A tyrosine on a loop stands out among the helices that form this binding site. Around it lie small and hydrophobic residues, bordered by charged ones. The target is an HPt domain-containing protein from a Gammaproteobacteria bacterium, and the binder is an 81-residue minibinder.

Target sequence: MDSDKTGNRTMNKIFDAAIALEQAGGSEELARDLFSMLLDELAEHRQAIEAALKQVNSQSGLEPLWDPVHKLHGAIVYLGLPALRQALKAFEDQIKQDNRDQLSKSFRQLDSEINRLQESGRAILARSWY

Starting binder sequence: MSQEEVKEELKELAEKLYELVKDNPYVDREEFKEVLEELKENPSKENLKKLQKVWKKNYSDMGLEAFKVYAEAYNLKDKLQ

Predicted complex (target, then binder):
């Protein structure tokens, strides 16, 4: 029986070098530069989403979340980060559905993928991608 | 490619990138205008670095189409000189 599907699927890779290189037009230098920029900014992205979450409550709309979610999406769309992109999509879906019961849970999943990337990002930059 | 061909391609890419950013309210359009005009007038590694600095300040608001044009321009850097 497959009792634990979360975190163990092939779609849960932190980084996919083939996607990153393809998006950068084959330029490993550009792909690495963008990856390094994201690593430098991840804490700021997390903080912006956390600040927006503090502004929303059960009585207010979720509009404060759109700008920081959009910015993180724009920052990662080029970078071959399937796990983070999936977690961000799941968080975005809860915002779109106004599903407040799941919003905290999906944020914790997103935050977990941000932490995984922060912990492994320097090792990813240090290895061959090609 | 010859140096002349590389520089002509950079001029075209600078024009194309400007058309993609000039109506984008989420980026610093004046700073982009300045660096893209300078790159168009003098295609060089130095002016590509200036574009890179402006790009880094704005990249999360640019979108994939603008990124692909930027990546093409950036990838010509190694063909200059």
């Amino acid at each position: 029986m497959d009792s634990d599907k979360t975190g163990n699927r092939t779609m849960n890779k932190i980084f996919d070098a083939a996607i990153a290189l393809e998006q950068a037009g084959g330029s490993e230098e550009l792909a690495r530069d963008l990856f390094s920029m994201l690593l430098d900014e991840l804490a700021e992205h997390r903080q912006a989403i956390e600040a927006a979450l503090k502004q929303v409550n059960s009585q207010s709309g979720l509009e404060p979340l759109w700008d920081p979610v959009h910015k993180l999406h724009g920052a990662i769309v080029y970078l071959g980060l399937p796990a983070l992109r999936q977690a961000l999509k799941a968080f975005e879906d809860q915002i779109k559905q106004d599903n407040r019961d799941q919003l905290s849970k999906s944020f914790r999943q997103l935050d977990s993928e941000i932490n995984r990337l922060q912990e492994s990002g320097r090792a990813i930059l240090a290895r061959s991608w090609y | 490619m010859s140096q002349e061909e590389v520089k002509e391609e950079l001029k075209e890419l600078a024009e194309k990138l400007y058309e993609l950013v000039k109506d984008n309210p989420y980026v610093d359009r004046e700073e982009f205008k300045e660096v893209l005009e300078e790159l168009k007038e003098n295609p060089s590694k130095e002016n590509l670095k200036k574009l890179q600095k402006v790009w880094k300040k704005n990249y999360s608001d640019m979108g994939l189409e603008a990124f692909k044009v930027y990546a093409e321009a950036y990838n010509l850097k190694d063909k200059l000189q």

All structures and effects described here come from computer prediction, not from measurement.

## Trial 1: Positions 59 and 74

What does Y59W+Y74A do, given that binder Y59 hydrogen-bonds to target E41 and rests on M37 and A75, while binder Y74 lies against target L30 and hydrogen-bonds to E29?

Computed binding goes down, and the binder has no reliable placement. Tryptophan may fit poorly beside target E41, and alanine probably leaves L30 uncovered.

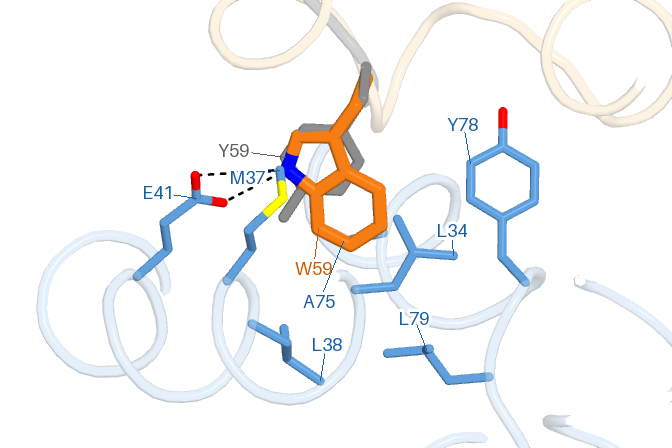
Y59W near target M37, E41 and Y78, with the old side chain gray, the new one orange and target residues blue. Each close-up shows one of several predicted models, with close polar atoms joined by dashes; the text counts only contacts that most of the models share.

## Trial 2: Positions 56 and 74

Binder K56 forms a salt bridge with target D33 and leans on M37, while binder Y74 covers target E29 and L30. How does K56M+Y74N fare?

The modelled interface deteriorates, leaving the new contacts uncertain. Losing either the positive charge or the aromatic ring could be responsible.

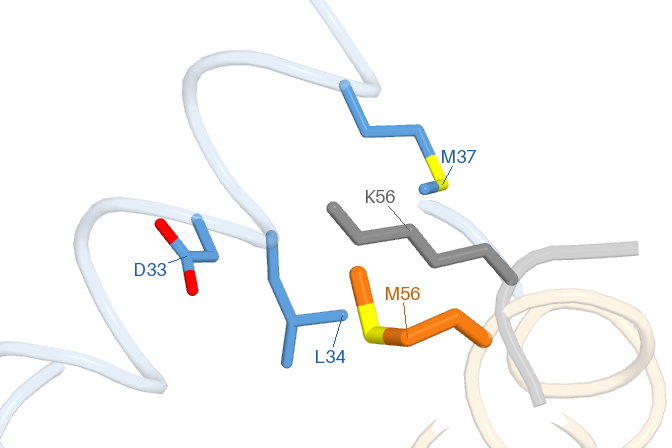
K56M beside target D33, L34 and M37.

## Trial 3: Positions 59, 61 and 71

What about Y59V+D61E+A71K? Binder Y59 bonds to target E41, binder D61 pairs with target K71, and binder A71 grazes target A24 and L30.

The combination is computed to be unfavorable, with no dependable binding geometry. Valine cannot hydrogen-bond to target E41, and lysine may crowd target A24.

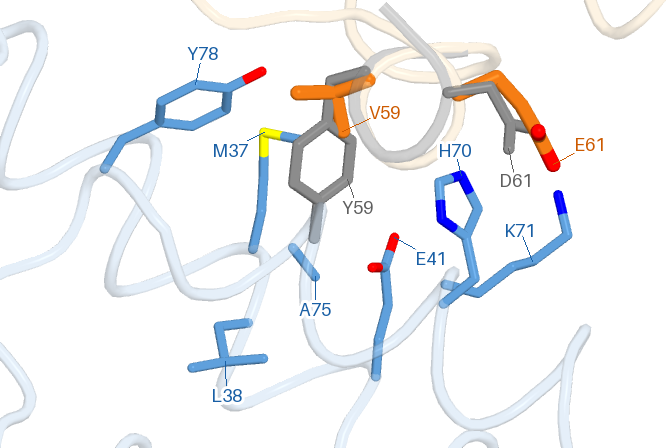
Y59V and D61E near target M37, E41 and K71.

## Trial 4: Positions 60 and 64

Binder S60 sits against target K71 and A75, and binder L64 against target Y78. What follows from S60E+L64F?

Computed binding drops, and the docking becomes uncertain. Glutamate might pair with target K71, but it also brings negative charge toward E41, which could be a liability.

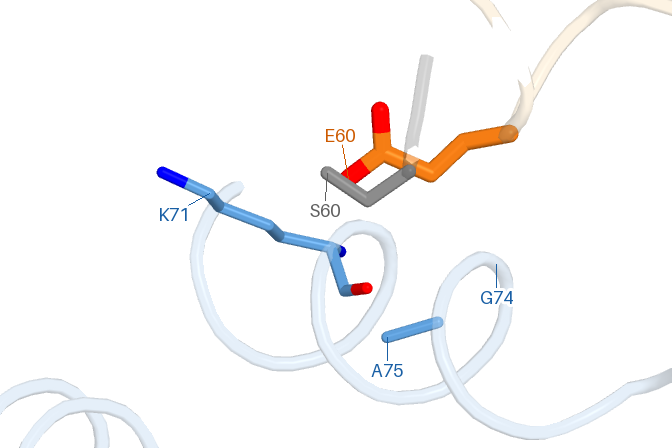
S60E beside target K71, G74 and A75.

## Trial 5: Positions 67 and 74

How does F67Y+Y74F compare, when binder F67 nestles among target A24, L30, L34 and Y78, and binder Y74 touches target L30 and hydrogen-bonds to E29?

The modelled interface improves, making this the best design so far. Binder Y67 keeps the old contacts and adds target Q23, while binder F74 covers target E29 and L30 without the hydrogen bond. The ring at 74 thus seems to matter more than its hydroxyl. Binder Y59 also gains target L34, binder Y70 reaches target L30, and binder S60 hydrogen-bonds to target K71.

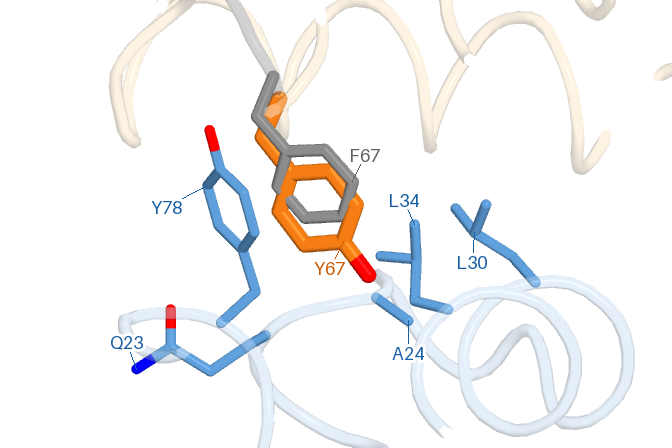
F67Y among target Q23, A24, L30, L34 and Y78.

## Trial 6: Positions 55, 60 and 62

Binder W55 has no lasting target contact, S60 bonds to target K71, and binder M62 brushes target Y78. What is the effect of W55I+S60Q+M62F?

Computed binding falls, and no arrangement is predicted with confidence. Glutamine may disturb serine's hydrogen bond, or the other mutations may unsettle the binder's own packing.

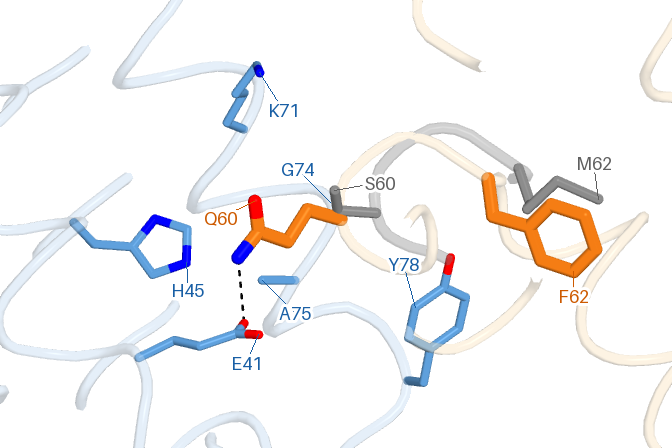
S60Q and M62F near target K71, A75 and Y78.

## Trial 7: Positions 71 and 74

What happens with A71V+F74L, where binder A71 meets target A24 and binder F74 lies over target E29 and L30?

The modelled interface deteriorates sharply, and the placement is unreliable. Both positions stay hydrophobic, so shape is the likely problem: valine is bulkier than alanine, and leucine lacks a flat ring.

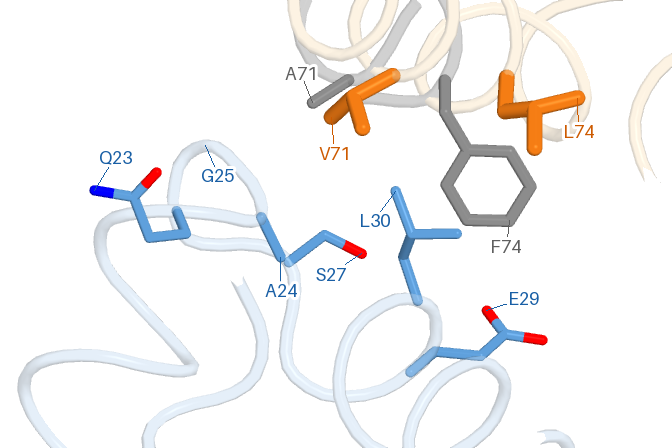
A71V and F74L near target A24, E29 and L30.

## Trial 8: Positions 60 and 64

Binder S60 touches target K71 and A75, and binder L64 touches target Q23 and Y78. What does S60R+L64F change?

Computed binding stays about level, so neither mutation is kept. Binder R60 trades the bond to target K71 for a salt bridge with E41, and binder F64 keeps leucine's partners. This tolerance points to S60E as the likelier problem in trial 4.

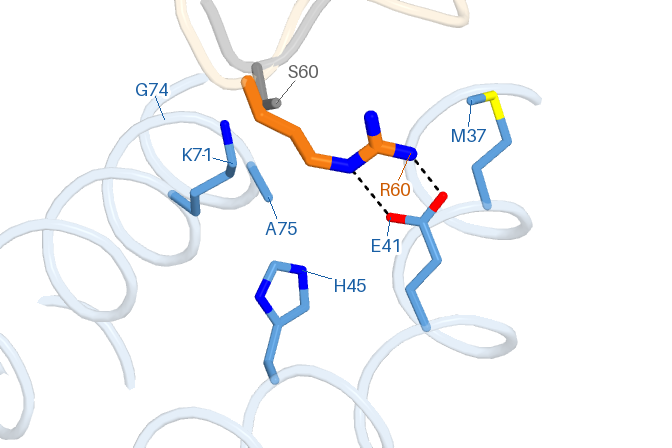
R60, from S60R, near target E41, K71 and A75.

## Trial 9: Positions 59, 67 and 75

How does Y59W+Y67A+N75P perform? Binder Y59 spans target M37, E41 and Y78, binder Y67 fills the patch around target L34, and binder N75 bonds to the backbone of target G25.

It is computed to be strongly unfavorable, with no trustworthy complex. Alanine probably empties the hydrophobic patch, and proline may distort the binder's fourth helix.

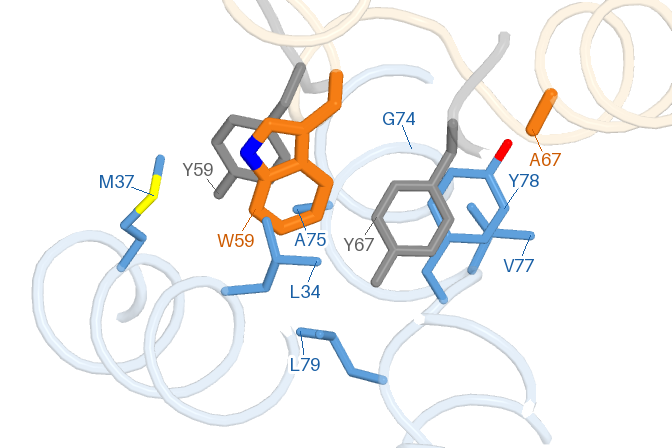
Y59W and Y67A near target L34, M37 and Y78.

## Trial 10: Positions 56 and 60

With binder K56 paired to target D33 and binder S60 bonded to target K71, what comes of K56R+S60F?

Computed binding declines, and the contacts cannot be read reliably. Arginine preserves the charge, so its different shape, or phenylalanine's bulk and missing hydroxyl, may be the cause.

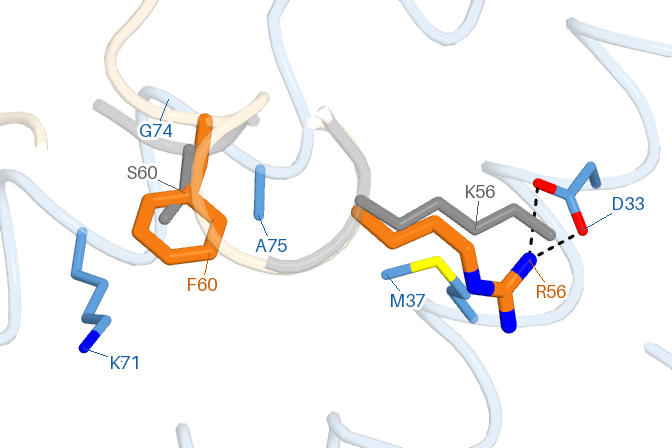
K56R and S60F near target D33, M37 and K71.

## Trial 11: Positions 56, 60 and 61

What does K56T+S60A+D61R do to the links from binder K56 to target D33, and from binder S60 and D61 to target K71?

The modelled interface deteriorates badly, without a settled orientation. None of these side-chain links can persist, and binder R61 would likely repel target K71.

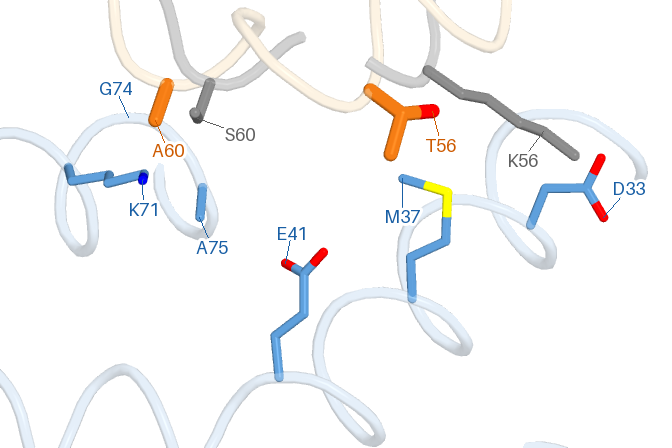
K56T and S60A near target D33, M37 and K71.

## Trial 12: Positions 59 and 77

Binder Y59 contacts target L34, M37, E41, A75 and Y78, and binder K77 pairs with target E29. Where does Y59R+K77R lead?

The modelled interface holds roughly steady, and the pair is not adopted. Binder R59 forms a salt bridge with target E41, perhaps offsetting reduced packing, and binder R77 still pairs with target E29. Elsewhere, hydrogen bonds to target K71 and Y78 disappear, while one to A24 appears.

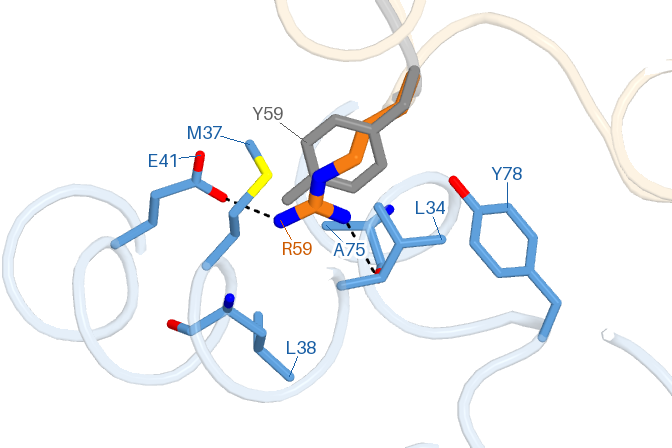
Y59R near target M37, E41 and Y78.

## Trial 13: Positions 59 and 71

What is the result of Y59V+A71L, given that binder Y59 reaches target M37 and E41 and binder A71 sits against target A24?

Computed binding goes down steeply, and the binder's position is unresolved. As in trial 3, losing the polar group at 59 and enlarging 71 are both plausible causes.

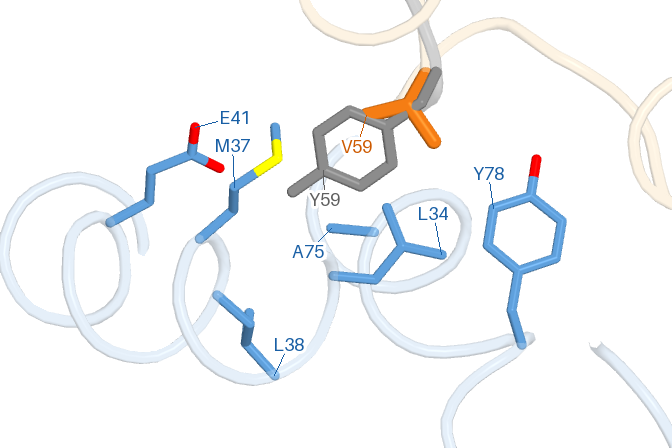
Y59V near target L34, M37 and E41.

## Trial 14: Positions 62, 71 and 75

Binder M62 skims target Y78, binder A71 touches target A24, and binder N75 bonds to target G25. How does M62Y+A71Q+N75Y turn out?

The set is computed to be highly unfavorable and yields no convincing fit. Larger side chains at 71 and 75 may hold the helix away from target A24 and G25.

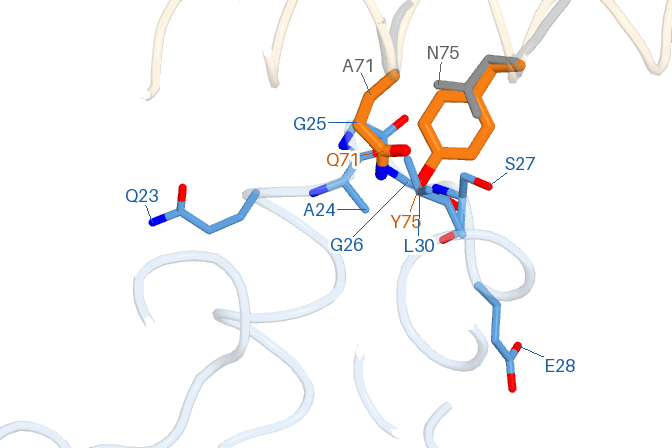
A71Q and N75Y near target A24, G25 and S27.

## Trial 15: Positions 59, 75 and 77

What about Y59H+N75V+K77R, where binder Y59, N75 and K77 make polar links to target E41, G25 and E29, respectively?

Computed binding goes up, and this becomes the best design so far. Binder H59 rests on target M37 and A75 and hydrogen-bonds to E41 and Y78. Binder V75 only brushes target A24, G25 and S27, and binder R77 keeps the salt bridge. A compact polar ring may suit position 59, though its share is not isolated. The gain comes despite binder S60 and G63 losing hydrogen bonds.

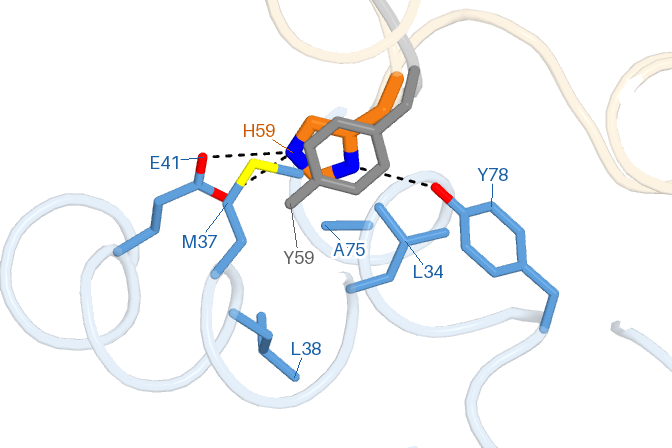
Y59H near target M37, E41, A75 and Y78.

## Trial 16: Positions 61 and 71

Binder D61 forms a salt bridge with target K71, and binder A71 touches target A24. What does D61N+A71V bring?

The modelled interface deteriorates markedly. Binder N61 touches target K71 without the charge pairing. Binder V71 adds target L30, but binder Y67 loses target Q23, A24 and L30, suggesting that valine displaces the neighboring ring.

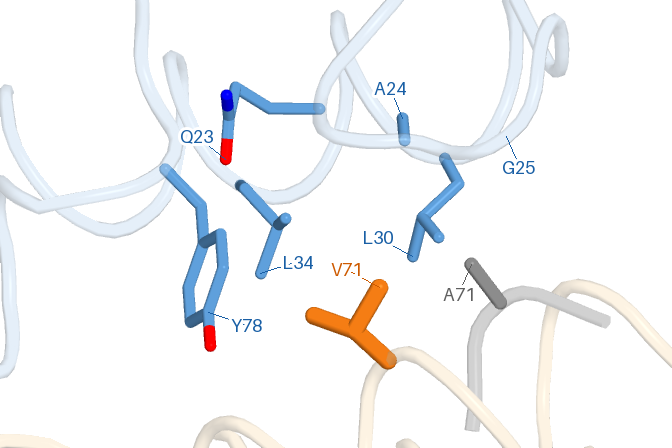
A71V near target Q23, A24 and L30.

## Trial 17: Positions 70 and 77

How does Y70F+R77P fare, with binder Y70 resting on target L30 and binder R77 paired with target E29?

It is computed to be favorable and is carried forward. Binder F70 stays on target L30, while binder P77 makes no lasting contact. Binder K49 now pairs with target E29, and binder D78 no longer sits near that like charge. Binder Q52 and W55 gain hydrogen bonds to target D33 and Y78, respectively, while binder S60 leaves target A75. This rearrangement may explain the gain better than either new side chain's contacts.

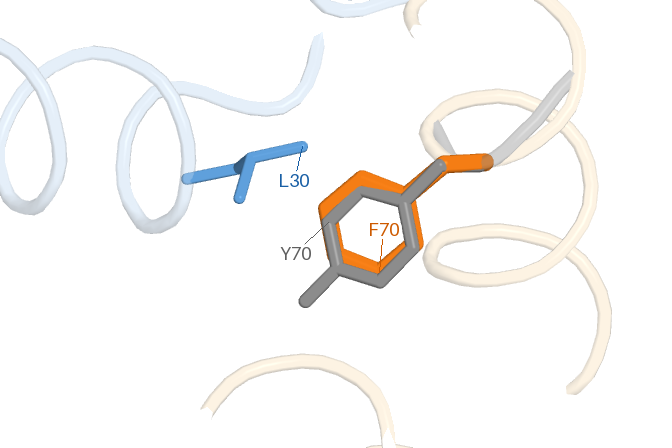
Y70F beside target L30.

## What the target wants

The best design overall comes from trial 17 and carries Y59H+F67Y+Y70F+Y74F+N75V+K77P. Its computed binding is far above the starting design's, and its interface is predicted with confidence.

Final binder sequence: MSQEEVKEELKELAEKLYELVKDNPYVDREEFKEVLEELKENPSKENLKKLQKVWKKNHSDMGLEAYKVFAEAFVLPDKLQ

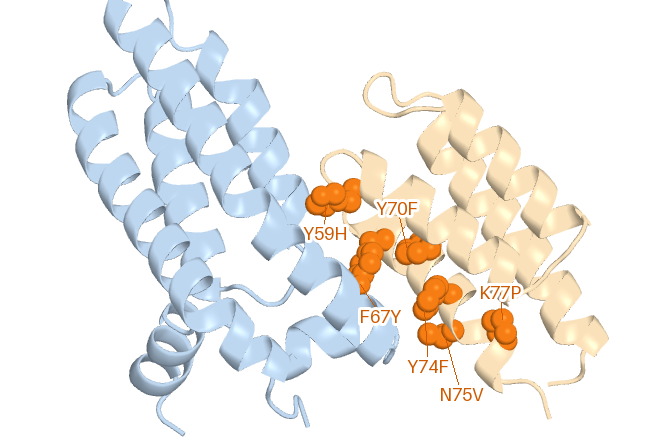
The final complex, with the target pale blue, the binder pale orange and the changed side chains as orange spheres.

Because mutations always come in groups, preferences for single positions are inferences. The predictions favor aromatic rings at binder 67, 70 and 74, covering the patch around target L30, with a small alanine at binder 71 against target A24. At binder 59 they favor a polar side chain that reaches target E41, with histidine in the best design.

Around the edge, they favor binder K56 opposite target D33, binder S60 and D61 beside target K71, and a positive partner for target E29, ultimately binder K49. They disfavor enlarging binder 71, removing the rings at 67 or 74, placing valine or tryptophan at 59, and giving up the charges at 56 and 61.